Side-chain substitutions in a minibinder against E. coli CobU

A helical phenylalanine on the target, with a leucine, a phenylalanine and an isoleucine from the binder gathered around it, was the most distinctive residue of this site. The target was Escherichia coli CobU, a bifunctional enzyme of adenosylcobalamin biosynthesis, and the binder was a three-helix design of 78 residues. Nothing was tested at the bench, so every structure and every change in binding described here is a computed prediction.

Target sequence: MMILVTGGARSGKSRHAEALIGDSSQVLYIATSQILDDEMAARIEHHRQGRPEHWRTVERWQHLDELIHADINPNEVVLLECVTTMVTNLLFDYGGDKDPDEWDYQAMEQAINAEIQSLIAACQRCPAKVVLVTNEVGMGIVPESRLARHFRDIAGRVNQQLAAAANEVWLVVSGIGVKIK

Starting binder sequence: SNLSDEEMDEAMEEVMKDLRANIPILKEELKRAEDAGDEAGARRVARRLQLYRQVLLLAEFGIDEDNVVIMVGYLARQ

A model of the two together, with the target as the first chain:
Amino acid sequence: MMILVTGGARSGKSRHAEALIGDSSQVLYIATSQILDDEMAARIEHHRQGRPEHWRTVERWQHLDELIHADINPNEVVLLECVTTMVTNLLFDYGGDKDPDEWDYQAMEQAINAEIQSLIAACQRCPAKVVLVTNEVGMGIVPESRLARHFRDIAGRVNQQLAAAANEVWLVVSGIGVKIK
Amino acid sequence: SNLSDEEMDEAMEEVMKDLRANIPILKEELKRAEDAGDEAGARRVARRLQLYRQVLLLAEFGIDEDNVVIMVGYLARQ
Repeated sequence: MMILVTGGARSGKSRHAEALIGDSSQVLYIATSQILDDEMAARIEHHRQGRPEHWRTVERWQHLDELIHADINPNEVVLLECVTTMVTNLLFDYGGDKDPDEWDYQAMEQAINAEIQSLIAACQRCPAKVVLVTNEVGMGIVPESRLARHFRDIAGRVNQQLAAAANEVWLVVSGIGVKIK
Repeated sequence: SNLSDEEMDEAMEEVMKDLRANIPILKEELKRAEDAGDEAGARRVARRLQLYRQVLLLAEFGIDEDNVVIMVGYLARQ
């Protein structure tokens, strides 16, 4: 069972995703944030001390089929936070050291789509409930930079692919979750 | 996070301001390293520049807000 949770900044979407997990679940927490060194990892761990001890955490944003696999215990829940951070990491991985104004966004989106389709296939094979957290990124003013405009459009299309594949989609606004699928 | 919404807004504004101001500086540093044939130095500066750009992107869209605050603190110490 694949559930997508989306919302804007400070919408309460992470709290809503945790509420969907419940109290008794064994949780695989997939953090898509980049960790730059051990000092930063320690600060992140200290900052996140509210997370239950029995959750296991893996930090990764590609090859997620190696984590979300058919042999996961059906009583576990997978929580991925978050899809939009995953997309930013993939963009910078594929773009490398080049100036973002020189990036081939069409080719990069094709590669990102391959990772997203692999994630969807993994979620469909997984016997556990999978909760994916993402962001609504199209509600602001038009960004000035080419990077920001392409990111917004790519992330929007990624969210559409995930929403189409998900069994349930929740929109969180002002701390209130609305099931829209 | 123990940070208030107001404190997070202020941190994001400072990140965006600092990263924007440092982008042209880092681009000049990168050019100097490349002109000197300093491949390791050029790679180091290019990675820092891309990290600044990535944090700016996250902050612009309000993504990963708790980690952005932590990343700003990390960058301020470099």

That target residue was Phe151. The binder's second helix ran past it and past target Phe92, while the third helix lay along the target's Leu36, Met40 and Ile44. Each variant was made from the current lead, meaning the best design up to that point, and compared with it.

When R53V was applied to the starting design, predicted binding stayed about flat. Binder Arg53, in the second helix, had rested against target Phe92 and Pro100 and formed a salt bridge with Asp99. Valine kept the Phe92 contact and reached target Leu147, but had no charge to offer Asp99. The new nonpolar contact may have offset the loss, or the salt bridge may have been worth little. The substitution was not kept.

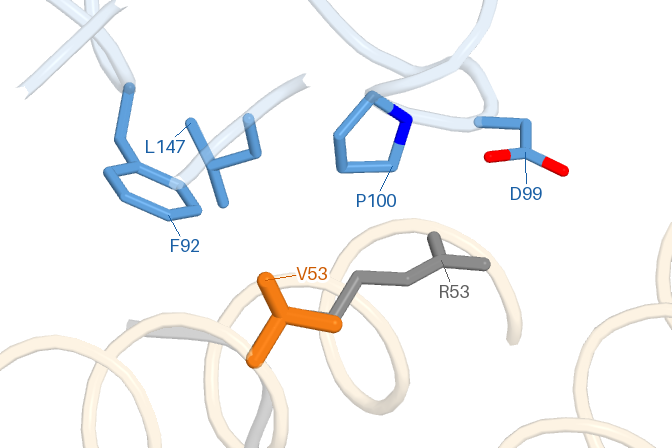
R53V is shown with target Phe92, Asp99, Pro100 and Leu147, with the old side chain in gray, the new one in orange and the target's residues in blue. Here and below, any dashes link polar atoms that lie close in one sampled model; some don't hold up in repeat predictions, and the text doesn't count them.

Judged against the current lead, F61I with D66N diminished predicted binding. Binder Phe61, at the end of the second helix, had nestled among target Val137, Pro143, Ala148, Phe151 and Arg152, of which the smaller isoleucine reached only Phe151. In the third helix, Asp66 had touched target His47, whereas Asn66 hydrogen-bonded to Glu45 and leaned on Arg48. The whole binder also shifted. An underfilled pocket was a plausible cause, although neither substitution was tried alone.

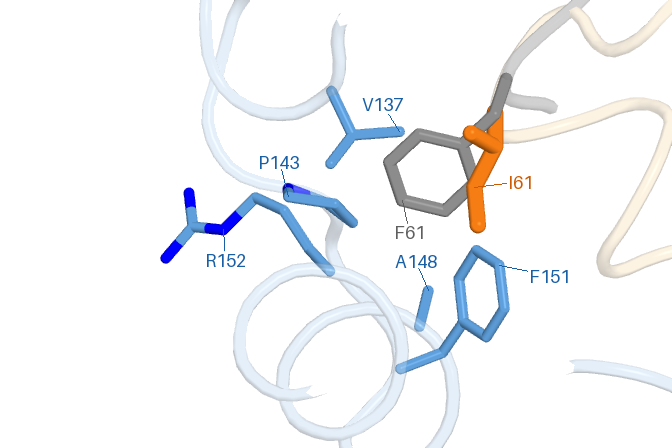
F61I is shown with target Val137, Pro143, Ala148, Phe151 and Arg152.

The pair I63Y and D64F underperformed the current lead in the predictions. Both sat in the loop between the binder's second and third helices. Tyr63 retained the isoleucine's contacts with target Thr84, Asn135 and Phe151, adding Val137 and a hydrogen bond to the Glu136 backbone. Phe64 gave up the aspartate's hydrogen bond to target Ser33 and found no lasting partner. Binder Phe61 also lost target Val137, and binder Glu65 lost its salt bridge to Arg10, so the added bulk may have unsettled the loop's neighbors.

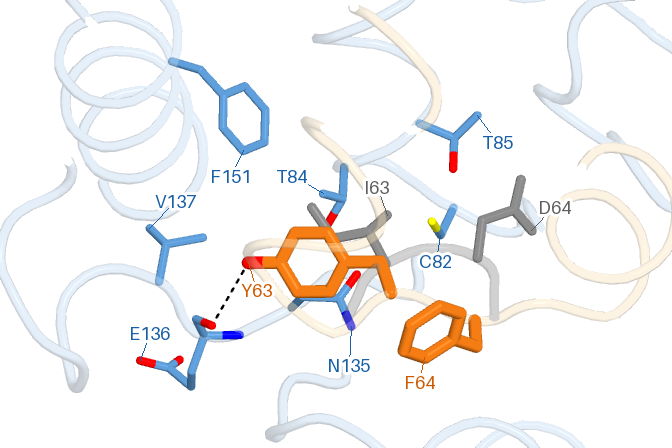
I63Y and D64F are shown with target residues including Thr84, Asn135, Glu136, Val137 and Phe151.

Introducing Q54K and N67H raised predicted binding. In the second helix, Gln54 had hydrogen-bonded to target Thr88 and Asn89. Lys54 bonded to Gln34 and Asn89 while lying along Thr88 and Phe92, a fitting use of a long carbon chain with a polar tip. In the third helix, His67 exchanged the asparagine's hydrogen bonds to target Ser33 and Arg48 for packing against Ser33 and Ile44 and a bond to the Gln34 backbone. Either substitution could have supplied the gain, and both were carried forward in the new lead.

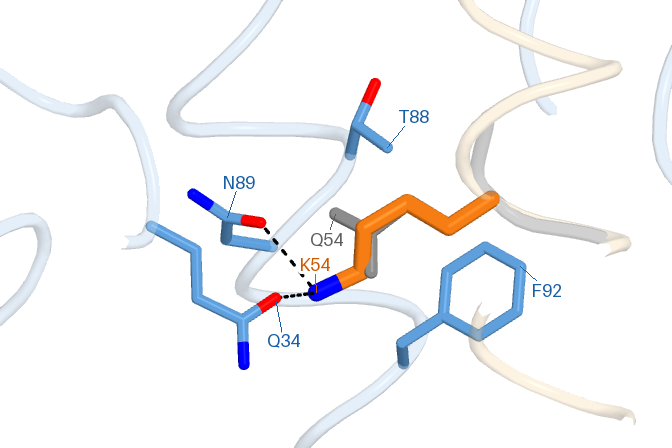
Q54K is shown with target Gln34, Thr88, Asn89 and Phe92.

With Q50D and F61D applied, modelled binding went down sharply. Binder Gln50, in the second helix, had hydrogen-bonded to the backbone of target Gly96 and Lys98. Asp50 lost those bonds and put a negative charge near target Asp97. Asp61 formed a salt bridge with target Arg152 but abandoned the rest of the pocket the ring had filled. Charge repulsion and the loss of nonpolar packing were both likely costs.

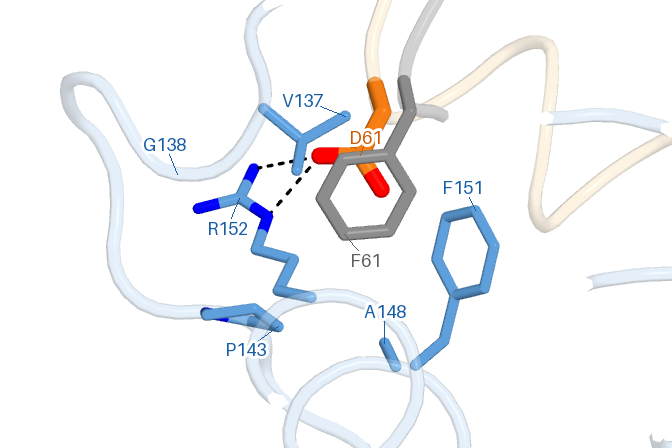
F61D is shown with target residues including Val137, Pro143, Phe151 and Arg152.

Compared with the current lead, R53F plus H67S made little difference to computed binding, and neither was kept. Phe53 covered target Phe92 and Pro100 as the arginine had, without the Asp99 salt bridge. Ser67 replaced the histidine's packing and backbone bond with a hydrogen bond to target Ser33. Unless opposing effects cancelled, the histidine was not essential at this position.

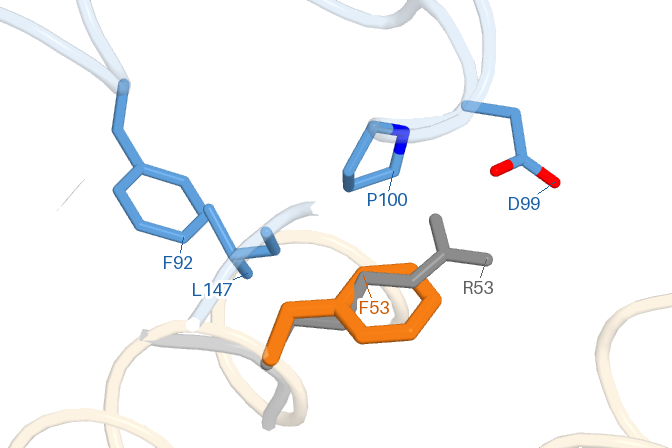
R53F is shown with target Phe92, Asp99, Pro100 and Leu147.

The variant carrying I63N and Y74L fell far below the current lead in predicted binding. Binder Ile63 had fitted against target Thr84, Asn135 and Phe151, but the polar asparagine only grazed Lys13, Glu81, Cys82 and Asn135. In the third helix, Tyr74 had covered target Leu36, Asp37 and Met40, where leucine made no consistent contact. The binder shifted on the target, perhaps because separate packing points had weakened together.

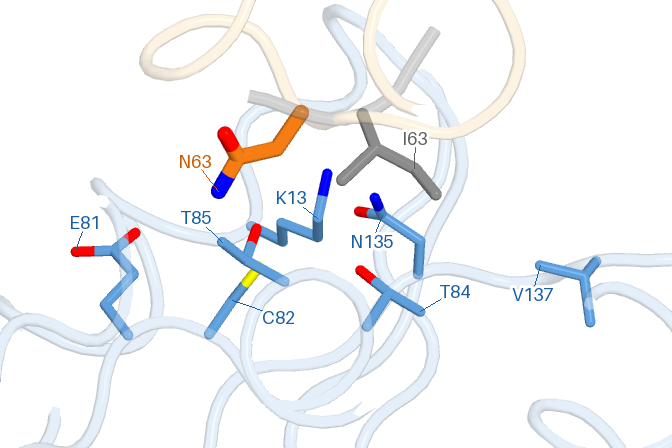
I63N is shown with target residues including Lys13, Glu81, Cys82, Thr84 and Asn135.

Introducing Q50M raised predicted binding slightly. Methionine could not keep the glutamine's hydrogen bonds to the target backbone, but it stayed against target Phe92 and extended to Pro100 and Trp103. A flexible nonpolar chain seemed to suit this cluster of rings a little better than an amide did. Binder Asp5 and Met8, in the first helix, also picked up contacts with target Arg10. This variant became the current lead.

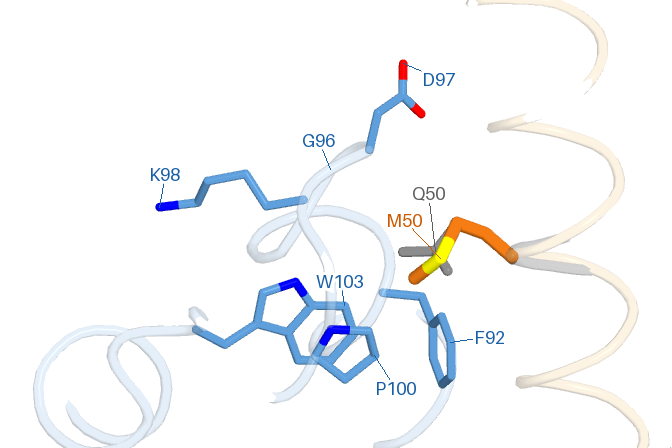
Q50M is shown with target residues including Phe92, Gly96, Lys98, Pro100 and Trp103.

When D9E and H67N were applied, computed binding went down. In the first helix, Asp9 had formed a salt bridge with target Arg10, which the longer glutamate failed to hold despite having the same charge. Asn67 hydrogen-bonded to target Ser33 and touched Ile44, but lacked the histidine's contacts with Met40 and the Gln34 backbone. Since serine had been tolerated at position 67 in another pair, the drop could not simply be assigned to losing histidine.

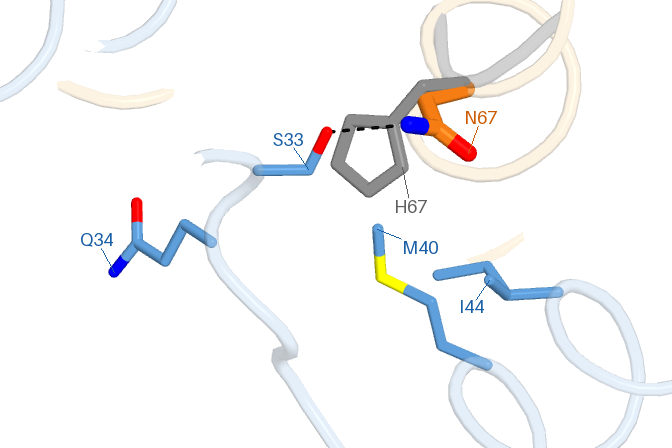
H67N is shown with target Ser33, Gln34, Met40 and Ile44.

Judged against the current lead, K54F greatly diminished predicted binding. The ring lay against target Thr88, Asn89 and Phe92, but could not replace the lysine's hydrogen bonds to Gln34 and Asn89. As a lone substitution, this was good evidence that position 54 needed a polar tip, which both glutamine and lysine had provided. Covering polar target groups without giving them a partner was probably costly.

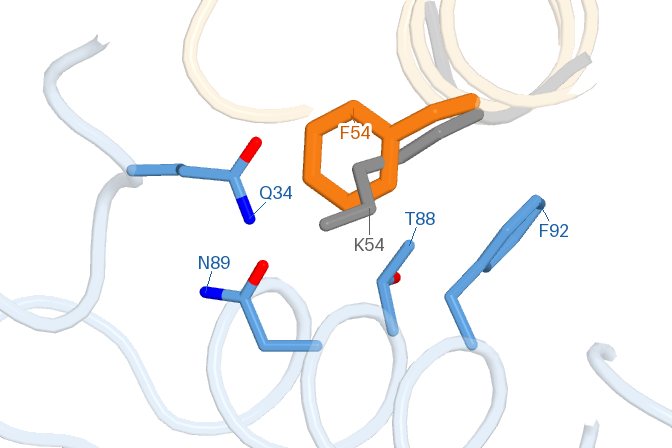
K54F is shown with target Gln34, Thr88, Asn89 and Phe92.

The combination of E10A and R53Y roughly matched the current lead in the predictions and was not retained. Binder position 10, in the first helix, had no stable contact with the target as either glutamate or alanine. Tyr53 sat against target Phe92 and Pro100 without the Asp99 salt bridge, again suggesting that this charge pair was dispensable.

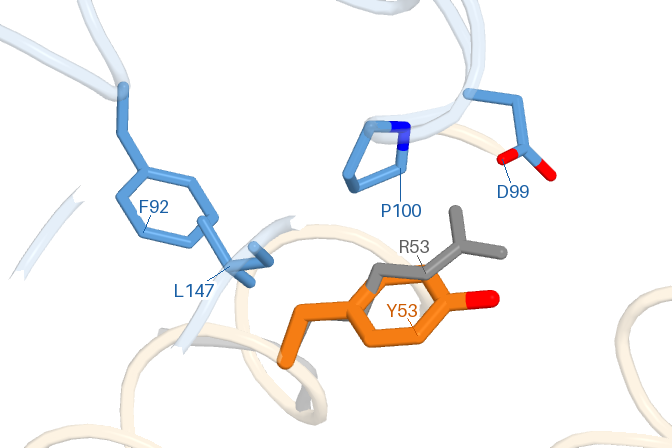
R53Y is shown with target Phe92, Asp99, Pro100 and Leu147.

Introducing L57F and L58Y lowered predicted binding by a wide margin. In the second helix, Leu57 had touched target Ala148 and Phe151, and Leu58 had touched Thr88. Both rings kept those contacts, with Phe57 adding target Thr88 and Leu147, and Tyr58 adding Thr85 and a hydrogen bond to Asn89. These local gains did not explain the result. Crowding was one possibility, as binder Ala46 parted from target Asp97 and the first helix lost contacts with Arg10.

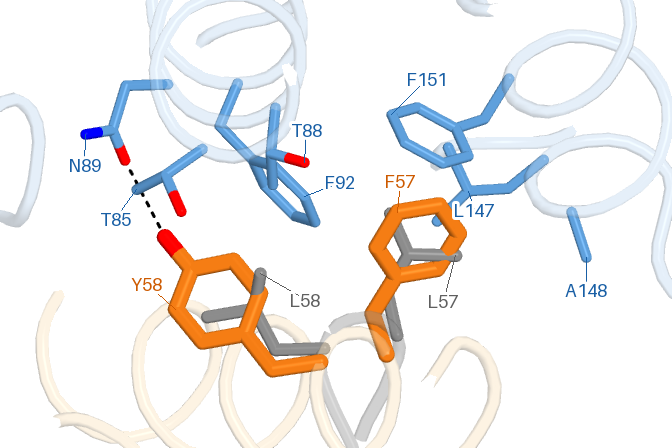
L57F and L58Y are shown with target residues including Thr85, Thr88, Asn89, Leu147, Ala148 and Phe151.

With V15I and R53Y applied, modelled binding went up slightly. Neither valine nor isoleucine at position 15, in the first helix, held a contact with the target. Tyr53 again kept the arginine's packing against target Phe92 and Pro100, while binder Met50 left Phe92 and gained Asp97. The contacts offered no clear reason for the improvement. R53Y had been neutral alongside E10A, so Ile15 may have helped within the binder, but it was never tried alone. Both substitutions joined the current lead.

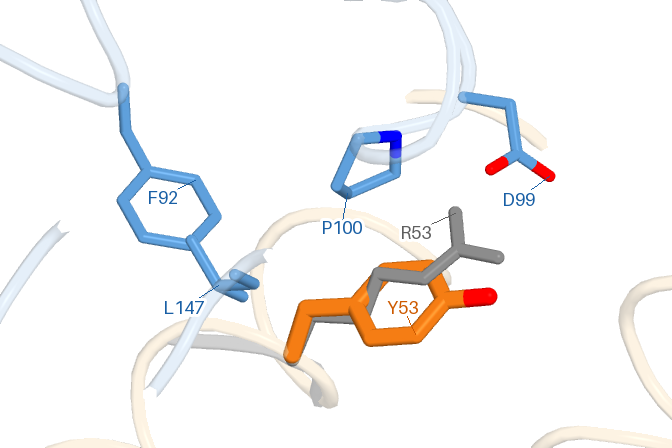
R53Y is shown beside the target's Phe92, Asp99, Pro100 and Leu147.

Relative to that lead, I63L with Y74V gave much weaker predicted binding. Leu63 reached the same target residues as isoleucine, namely Thr84, Asn135 and Phe151. Val74 only brushed the Leu36 and Asp37 surface that tyrosine had covered, and the binder's first helix lost contacts with target Arg10. The short valine, also a poor helix former, was the likelier cause, though a cost from Leu63 could not be excluded.

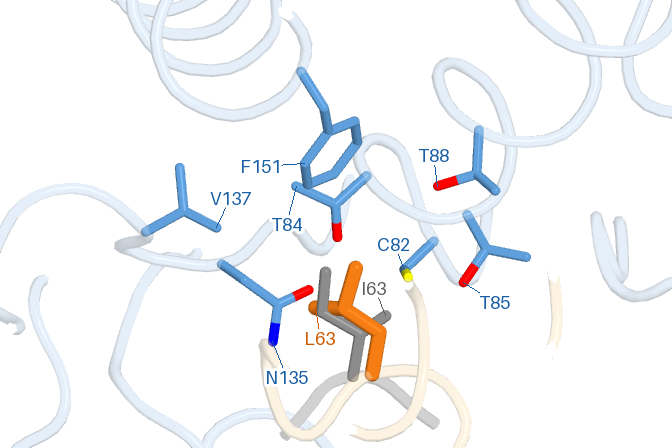
I63L is shown with target residues including Thr84, Asn135, Val137 and Phe151.

The single substitution I70L came out about level with the current lead in computed binding. From the third helix, leucine preserved the contacts with target Met40, Arg43 and Ile44 and let go of His47. This patch appeared to accept either branching pattern, and the lead kept Ile70.

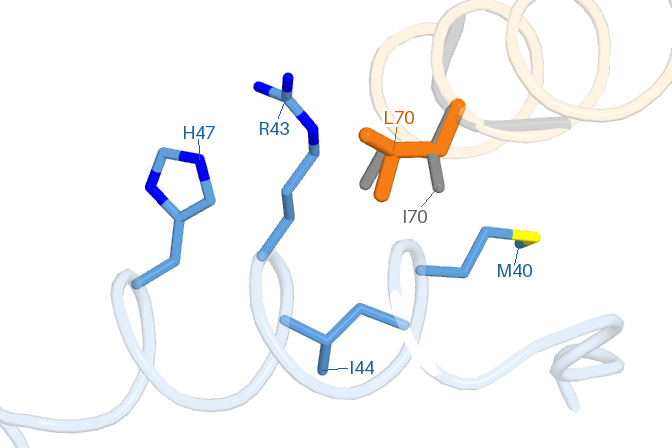
I70L is shown with target Met40, Arg43, Ile44 and His47.

Introducing R77K left predicted binding essentially intact. Near the end of the third helix, lysine maintained the salt bridges to target Asp37 and Glu39. It lost the arginine's packing against Glu39 but also avoided its close approach to the positively charged target Arg43. Either basic residue seemed adequate, and Arg77 stayed.

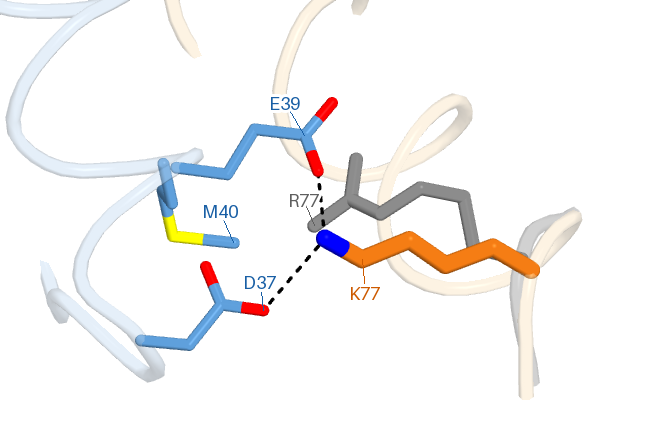
R77K is shown with target Asp37, Glu39 and Met40.

When Y74F was applied, predicted binding stayed about flat, and the lead was unchanged. Phenylalanine lay against target Leu36 and Asp37 just as tyrosine had. Taken with the pairs containing leucine or valine here, this suggested that the ring mattered more than its hydroxyl.

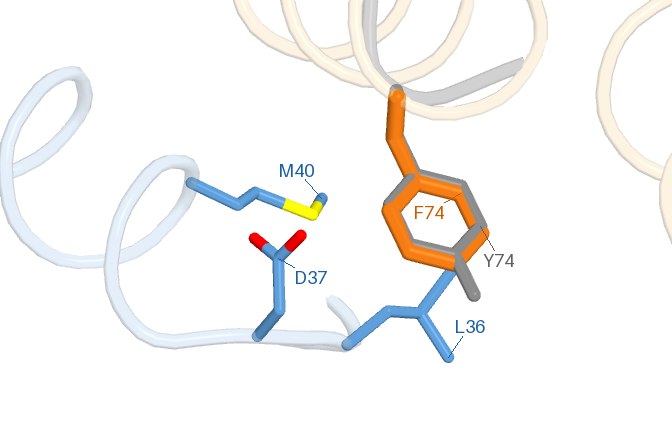
Y74F is shown with target Leu36, Asp37 and Met40.

The best design overall carried V15I, Q50M, R53Y, Q54K and N67H. It ranked far above the start in predicted binding, and its interface was modelled with confidence.

Final binder sequence: SNLSDEEMDEAMEEIMKDLRANIPILKEELKRAEDAGDEAGARRVARRLMLYYKVLLLAEFGIDEDHVVIMVGYLARQ

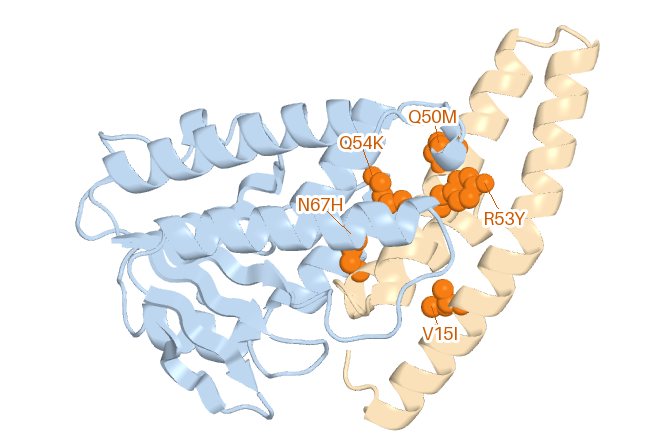
The whole final complex is shown with the target in pale blue, the binder in pale orange and the side chains that differ from the start as orange spheres.

For this site, the predictions favored a nonpolar core around target Phe151, built from binder Leu57, Phe61 and Ile63, with Leu58 alongside on target Thr88. They also favored an aromatic ring at position 74 over target Leu36 and Asp37. Those preferences rested mostly on paired substitutions. Single substitutions supported a hydrogen-bonding residue such as lysine at 54, facing target Gln34 and Asn89, and more modestly methionine at 50. Histidine at 67 belonged to the best design without proving essential.

There was more freedom at binder position 53, which accepted several side chains able to touch target Phe92, as well as at 70 (isoleucine or leucine) and 77 (arginine or lysine). The predictions argued against phenylalanine at 54, and against combinations that removed the ring at 61 or 74, placed an acid near target Asp97, or put large aromatics at 57 and 58 or at 63 and 64.